# Nanobody substitutions at the surface of a DUF469 protein

A phenylalanine followed by three glycines marks the site studied here, on a strand of a DUF469 domain-containing protein from Burkholderiales. Glycine has no side chain, so such a stretch can leave its backbone accessible. The site also included helix isoleucines, neighboring strands and loops, and several acidic residues.

Target sequence: MPAHTKGKYNLRQRKKLKLGEFQELGFDVTAKLTKELSQEERTAFIDALIAAIDDMGLLFGGGFNGGFEGFVVVDALRGSVSKEQRNAFKTWLESRAELKDVVVGPLKDAWYST

Starting nanobody: EVQLVESGGGLVQPGGSLTLSCAASGFVFLLPYMAWYRQAPGKKRELVAGIKQGGRANYMDSVKGRFTISRDNAKNSVYLQMNSLRAEDTAVYYCAAIGLIPRRWGGRRDYWGQGTLVTVSS

Folding the sequences together gives this model.
């Protein structure tokens, strides 16, 4: 994670650059598909995912690239994903028949982590 | 890599309508926030309308009731229906996605299209 550089930046700069109190922490997810999905099955999965993410107060960016993968942050002006939200999303993914081998990563900086 | 392509701009008379479309391409099927911005000559780029994954939309005050943003998550596309157009709506309209994608795909950053010109003139 990028180092917190409180002394280098004023409030406006920290807000713009997503530093300090404006840092966003999120997490990676990966999973494998249990089968190739039809167009209808993909649409249904995407709709279910959006409903779950919205219900948990999260945002998801990702796609299919041989499997399922993405990055998750909190749906708020500022703040980071909580341990409870990460666990809830992991549980939701594990409930899906379309997915197997679900892995959720540790919390990391959404802007500056590699 | 995510690429955004706008279409639907053109010349229209005051009171007329246009529909702008934006398609996102690449391996990403879901982006957290997509939006339309516009920039008139000599002015700052401004947010016109945005829409989250769940369909919740926000609008700048001057377009409320006249413009409607919508998205098709399965096609990774966003639309702006513009009605009751006025001369002050003349601008280049840009599709934007506030990208939150896995870091191996380019990381968290904003994505912008090339823009599509809307001219409202008699």

All structures and outcomes were computed, so each change in binding is a prediction rather than a measurement. Residues are numbered sequentially along each chain, not by an antibody scheme, and belong to the nanobody unless assigned to the target.

In the starting model, which was the first running best, Phe29, Leu30 and Pro32 of CDR1 lay along target residues Leu59 to Gly63. CDR2 reached target Phe60 and Asp75, while CDR3 extended from the glycines across target Glu69 and Phe71 to target Trp111.

## Design 1

Phe29Glu/Gln53Trp/Arg103Leu/Arg108Phe was predicted to weaken binding greatly. The variant could not be placed reliably, so its contacts were unknown. Phe29 had rested among target Ile46, Leu49, Phe64 and Phe68, a hydrophobic setting probably ill suited to a carboxylate. Arg108Phe also removed the charge that had paired with target Glu24, although neither effect was isolated.

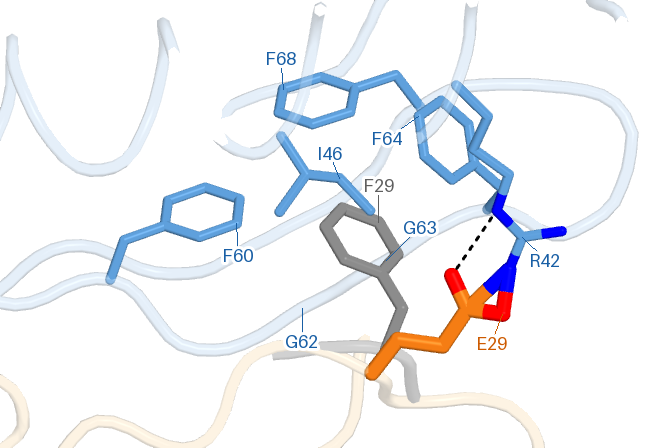
Phe29Glu is shown near target Ile46, Phe64 and Phe68, with the old side chain gray, the new one orange and target residues blue. Here and below, any dashes link polar atoms that lie close in one sampled model; a bond that most other predictions lack is treated as absent in the text.

## Design 2

Gln53Leu/Arg104His left computed binding about the same and was not kept. Leu53 exchanged a hydrogen bond to the backbone of target Phe60 for contact with target Ile50, and His104 only grazed target Glu69, the arginine's salt-bridge partner. The pose shifted, bringing Arg103 to target Asp28 and drawing Phe29 off target Ile46 and Leu49. Gains and losses may have cancelled.

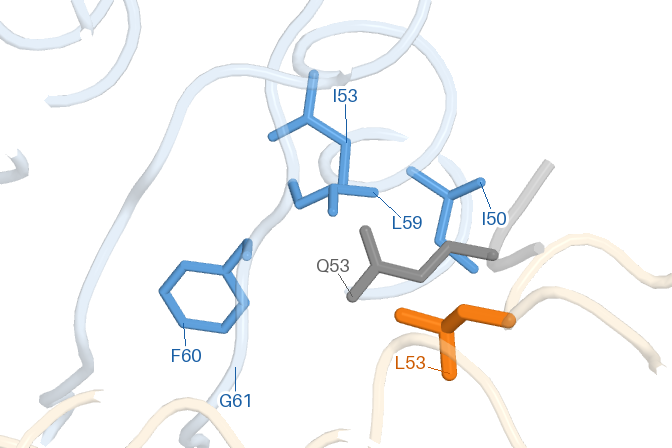
Gln53Leu is shown beside target Ile50, Ile53 and Phe60.

## Design 3

With Leu100Phe/Arg103Pro, the modelled interaction was essentially unchanged, and the starting nanobody remained the running best. Phe100 still met target Val73 and reached target Ala110, but lost leucine's contact with target Phe71 and its backbone hydrogen bond to target Gly61. Pro103 only brushed target Thr114, where arginine had rested. One nonpolar contact may have compensated for another.

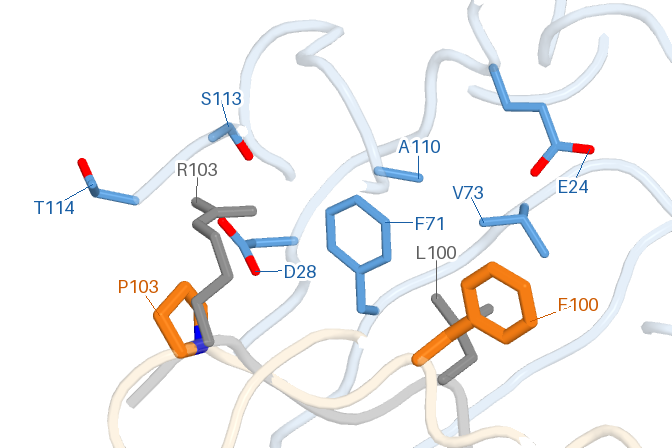
Leu100Phe/Arg103Pro appears with target Phe71, Val73, Ala110 and Thr114.

## Design 4

Computed binding went down sharply with Pro32Tyr/Arg108Val. No dependable pose emerged. Compact Pro32 had sat against target Leu59 and Phe60, where tyrosine may have lacked room, and valine could not reproduce the salt bridge from Arg108 to target Glu24. Either change could have been responsible.

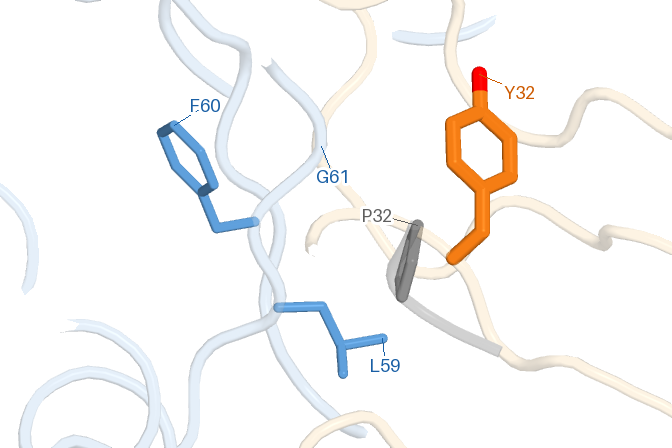
Pro32Tyr is laid onto the earlier design's pose beside target Leu59, Phe60 and Gly61.

## Design 5

Pro32Trp/Gln53Met was computed to be highly unfavorable. The placement of the nanobody was again uncertain. A bulky ring at position 32 plausibly disturbed the fit against the target strand, but methionine also lacked the amide with which Gln53 had bonded to the backbone of target Phe60.

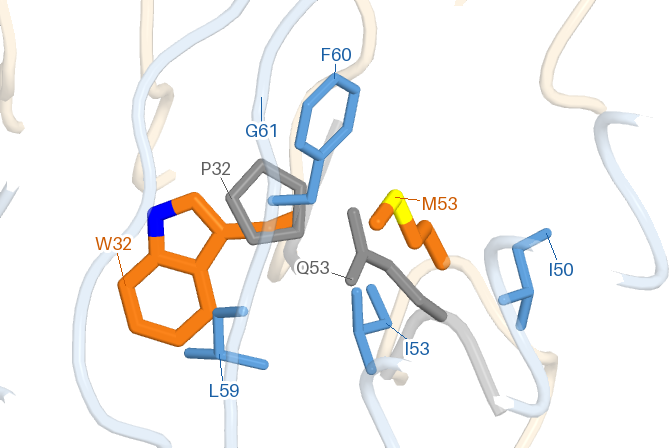
Pro32Trp/Gln53Met is drawn with target Ile50, Ile53, Leu59 and Phe60.

## Design 6

Gln53Met/Leu100Trp/Pro102Gln/Arg104His made the modelled interaction weaker. In a shifted pose, Met53 lay against target Ile53 and Leu59. Trp100 sat over target Gly61 and Gly62 without leucine's backbone hydrogen bond, leaving target Phe71 and Val73 to Ile101. Gln102 lost proline's contact with target Glu69 and Gly70, and the salt bridge from position 104 disappeared. The new packing apparently did not offset the disruption of CDR3.

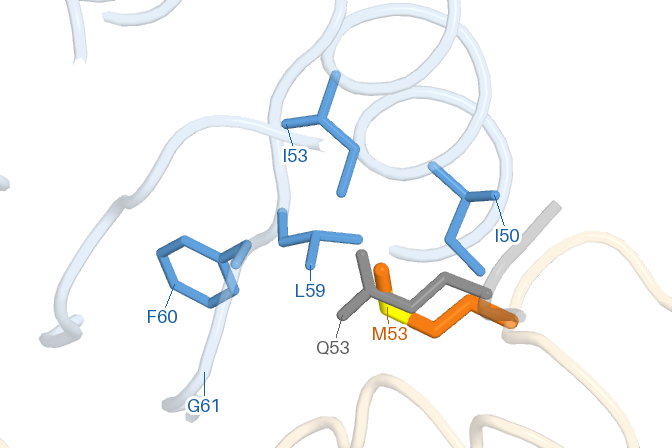
Gln53Met is shown near target Ile53, Leu59 and Phe60.

## Design 7

Pro32Leu/Arg104Ser/Trp105Tyr/Arg108Leu was predicted to weaken binding, so the running best was still the starting nanobody. The pose was too uncertain to assign new contacts. The substitutions removed the charges that had paired with target Glu69 and Glu24, shrank the ring that had covered target Gly62, Gly63 and Asn65, and replaced Pro32. Their separate costs could not be resolved.

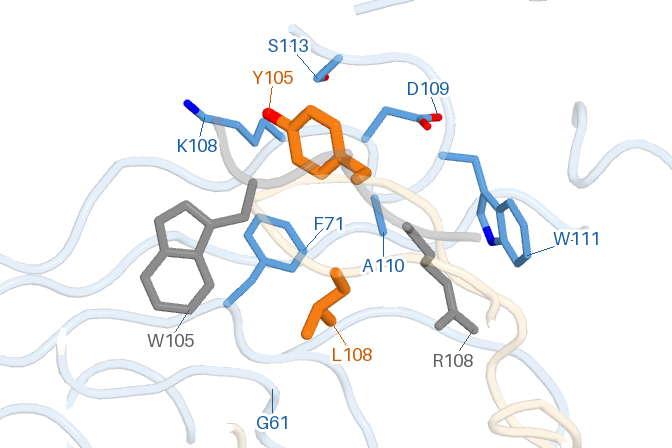
Trp105Tyr/Arg108Leu is laid onto the earlier design's pose near target Phe71, Ala110 and Trp111.

## Design 8

Computed binding went up with Val28Thr/Arg103Leu, which became the running best. Whereas Arg103 had leaned on target Thr114, Leu103 settled among target Asp28, Phe71, Lys108 and Ser113, its backbone hydrogen-bonding to that aspartate. As the pose shifted, Arg108 gained a backbone hydrogen bond with target Ala110, while Phe29 lost its own with target Gly62 and left the target helix. Thr28 made no lasting contact, so leucine's fit beside target Phe71 was the likelier cause, though it was not tested alone.

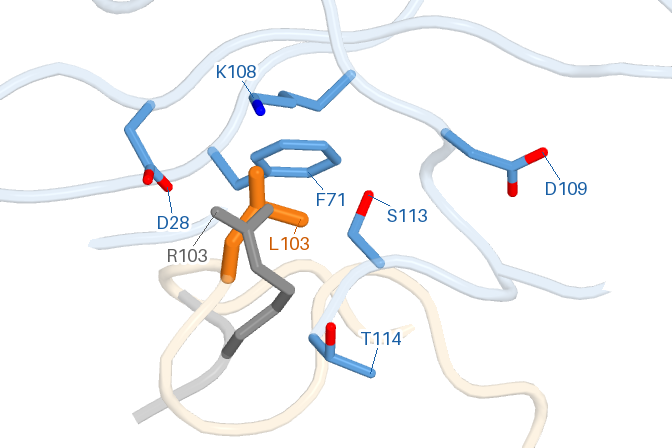
Arg103Leu appears among target Asp28, Phe71, Lys108 and Ser113.

## Design 9

The modelled interaction got weaker with Leu103Met/Arg104His. Met103 retained the backbone hydrogen bond to target Asp28 but no longer packed against that residue or target Lys108. His104 lost the salt bridge to target Glu69. Unbranched methionine may have filled the space less well, although the histidine could also have contributed.

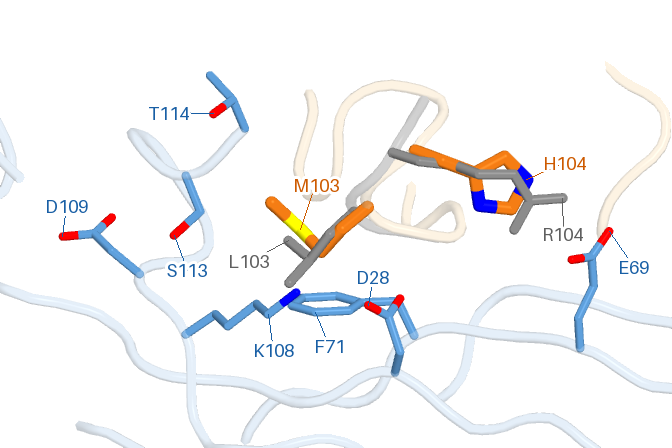
Leu103Met/Arg104His is shown with target Asp28, Glu69, Phe71 and Lys108.

## Design 10

Phe29Tyr/Leu30Phe was computed to be favorable and was carried forward. Leu30 had touched target Ile50 and shared a backbone hydrogen bond with target Gly62, whereas Phe30 covered target Ile46 and Gly61 to Gly63. Tyr29 did not maintain phenylalanine's contacts with target Gly62 and Glu69, and Gln53 lost its bond to target Phe60. A flat ring can lie closely on glycine backbone, which may have outweighed these losses.

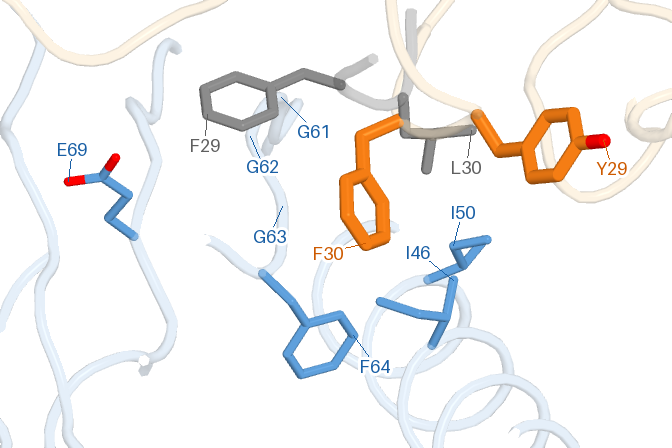
Phe29Tyr/Leu30Phe is drawn beside target Ile46, Ile50, Gly62 and Glu69.

## Design 11

Ile98Leu/Leu100Tyr made the modelled interaction much weaker. Position 98 had little contact with the target before or after. Leu100 had spanned target Leu59, Phe60, Gly61, Phe71 and Val73, with a backbone hydrogen bond to target Gly62. Tyr100 kept only target Phe71 and Val73, though Gln53 regained its hydrogen bond. The longer, polar-tipped ring probably fitted this hydrophobic patch less well.

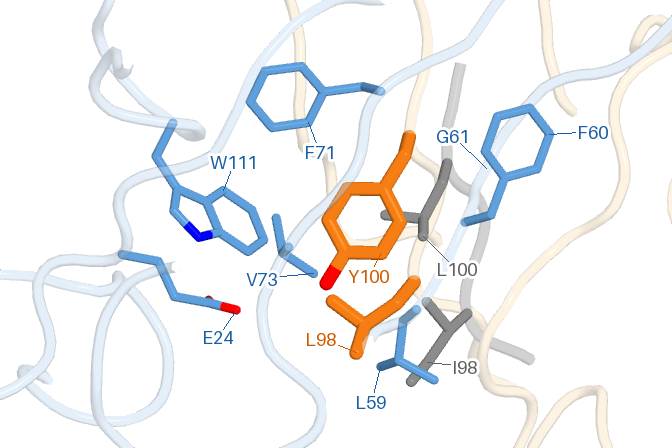
Ile98Leu/Leu100Tyr appears with target Leu59, Phe60, Phe71 and Val73.

## Design 12

Phe30Leu/Ile98Leu/Leu103Tyr/Arg104Pro was predicted to strengthen binding and replaced design 10 as the running best. The restored Leu30 recovered target Ile50 and its backbone hydrogen bond with target Gly62, and Gln53 bonded to target Phe60 again. Leu98 remained marginal. Tyr103 kept the backbone bond to target Asp28 without leucine's packing, and Pro104 gave up the salt bridge to target Glu69.

Further along CDR3, the backbones of Trp105 and Gly106 gained hydrogen bonds to target Ser113 and Lys108, respectively. Proline restricts backbone geometry and may have favored this loop shape, but no single substitution could be credited.

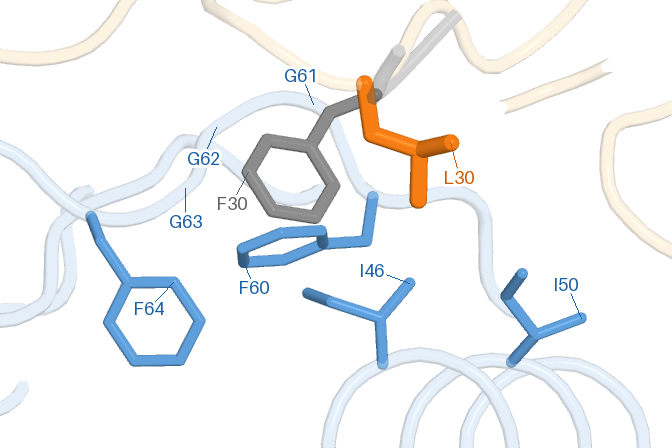
Phe30Leu is shown against target Ile46, Ile50 and Phe60 to Phe64.

## Design 13

With Tyr29Phe/Tyr33Ile, computed binding went down steeply. In the running best, Tyr29 had come to rest on target Gly62 and Glu69 and hydrogen-bonded to the glutamate. Phe29 kept that packing and added target Asn65, but had no hydroxyl for the bond. Ile33 reached target Leu59, whereas Tyr33 had made no persistent contact. Leu100 lost target Gly61, and Gly106 lost its bond to target Lys108. The missing hydroxyl, altered loop support from position 33, or both may have been responsible.

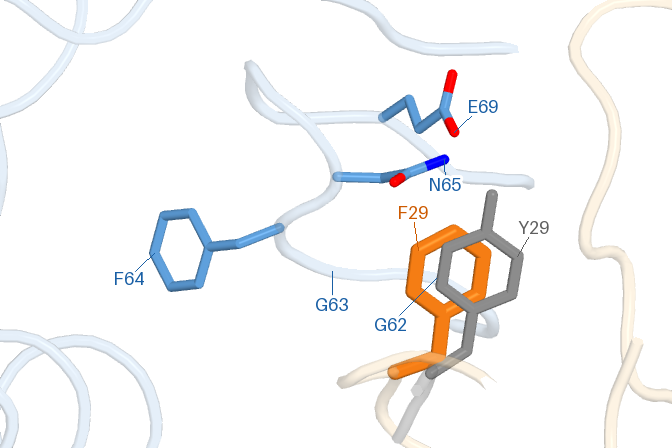
Tyr29Phe is drawn with target Gly62, Asn65 and Glu69.

## Design 14

Pro32Trp/Lys52Asn was predicted to weaken binding severely. No trustworthy pose was obtained. Neutral asparagine could not replace the salt bridge between Lys52 of CDR2 and target Asp75, and tryptophan may again have crowded target Leu59 and Phe60.

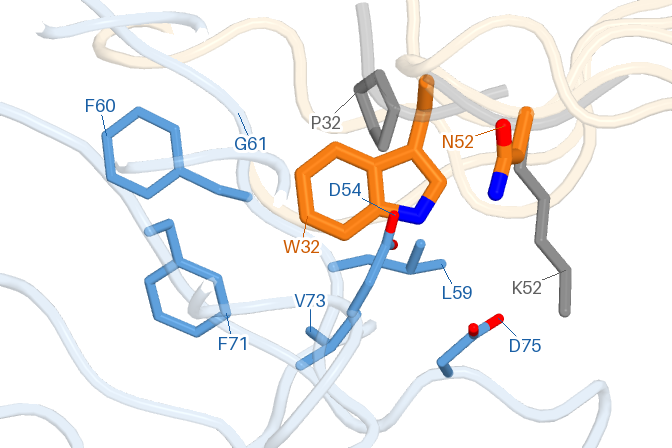
Pro32Trp/Lys52Asn appears near target Leu59, Phe60 and Asp75.

## Design 15

Arg56His/Ile101Phe/Pro104Thr/Gly107Ile was computed to be unfavorable. Arg56 in CDR2 had formed salt bridges with target Asp54 and Asp75, whereas His56 only hydrogen-bonded to the former. Phe101 and Thr104 scarcely reached the target. Ile107 added packing against target Phe71 and Lys108, but Leu100 withdrew from target Leu59 and Phe60, and Trp105 lost its bond to target Ser113. Lost charge pairing and a disturbed CDR3 probably outweighed the added contacts.

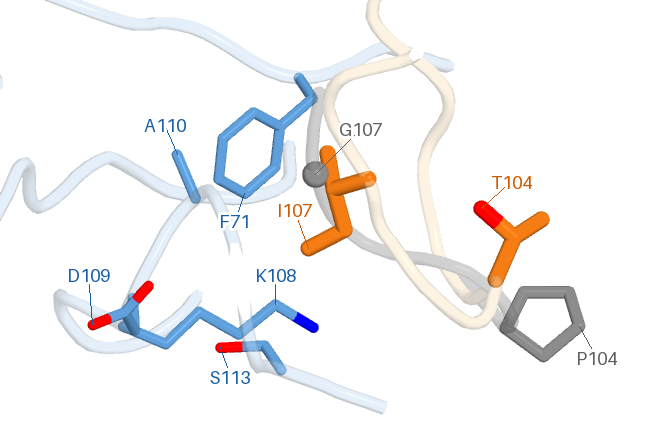
Pro104Thr/Gly107Ile is shown with target Phe71, Lys108 and Ser113.

## Design 16

The modelled interaction got far weaker with Pro32Ile/Tyr103Thr. Ile32 touched target Leu59 and Phe60 as proline had, and Thr103 kept its backbone bond while adding hydrogen bonds to target Asp28 and Lys108. These local contacts did not explain the result. Elsewhere, Leu100 lost target Leu59 and Phe60, and Trp105 lost its bond to target Ser113, suggesting an indirect cost.

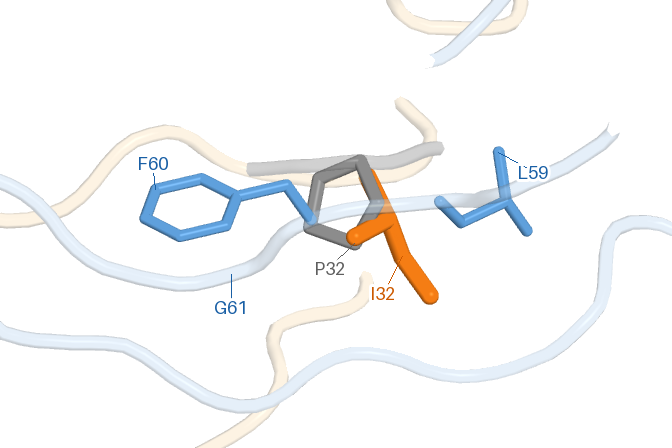
Pro32Ile is drawn beside target Leu59, Phe60 and Gly61.

## The overall best design

Design 12 was the overall best, with a confidently modelled interface and much stronger predicted binding than the starting nanobody. Its net substitutions were Val28Thr/Phe29Tyr/Ile98Leu/Arg103Tyr/Arg104Pro, position 30 having returned to leucine.

Final sequence: EVQLVESGGGLVQPGGSLTLSCAASGFTYLLPYMAWYRQAPGKKRELVAGIKQGGRANYMDSVKGRFTISRDNAKNSVYLQMNSLRAEDTAVYYCAALGLIPYPWGGRRDYWGQGTLVTVSS

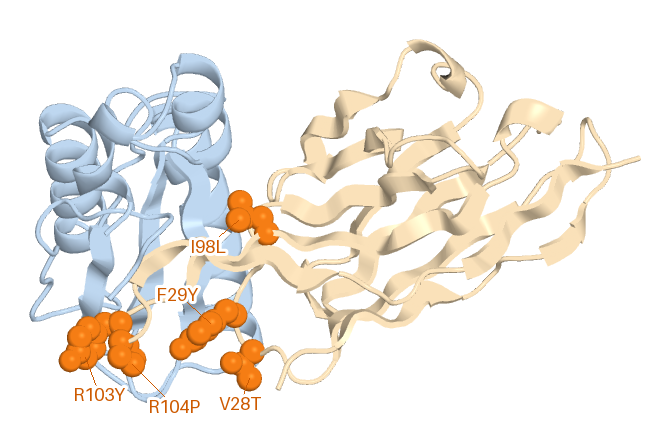
The whole final complex is shown with the target pale blue, the nanobody pale orange and the side chains that differ from the start as orange spheres.

## What the predictions favored

At the center of the site, the predictions favored compact nonpolar side chains: Pro32 and Leu100 against target Leu59 and Phe60, with the leucine also reaching target Phe71 and Val73. Beside them, Leu30 met target Ile50 and paired with the backbone of target Gly62, although phenylalanine at position 30 also appeared in a favorable design. Tyr29 offered a ring to that glycine and a hydroxyl to target Glu69.

Around this center, the favored model matched acidic residues with positive charge, placing Lys52 and Arg56 at target Asp75, Arg56 also at target Asp54, and Arg108 at target Glu24. The amide of Gln53 bonded to the backbone of target Phe60. In CDR3, backbone hydrogen bonds from positions 103, 105 and 106 suggested that loop shape mattered alongside side-chain packing, and the salt bridge from position 104 was dispensable in the design that introduced proline there.

The predictions argued against replacing Pro32 with a larger residue, removing the charge at positions 52, 56 or 108, or placing an acid at position 29. Aromatic rings at position 100 never accompanied a gain. Because every design combined substitutions, these preferences remain inferences, but added contacts repeatedly failed to improve computed binding when position 100 lost part of its hold on the target strand.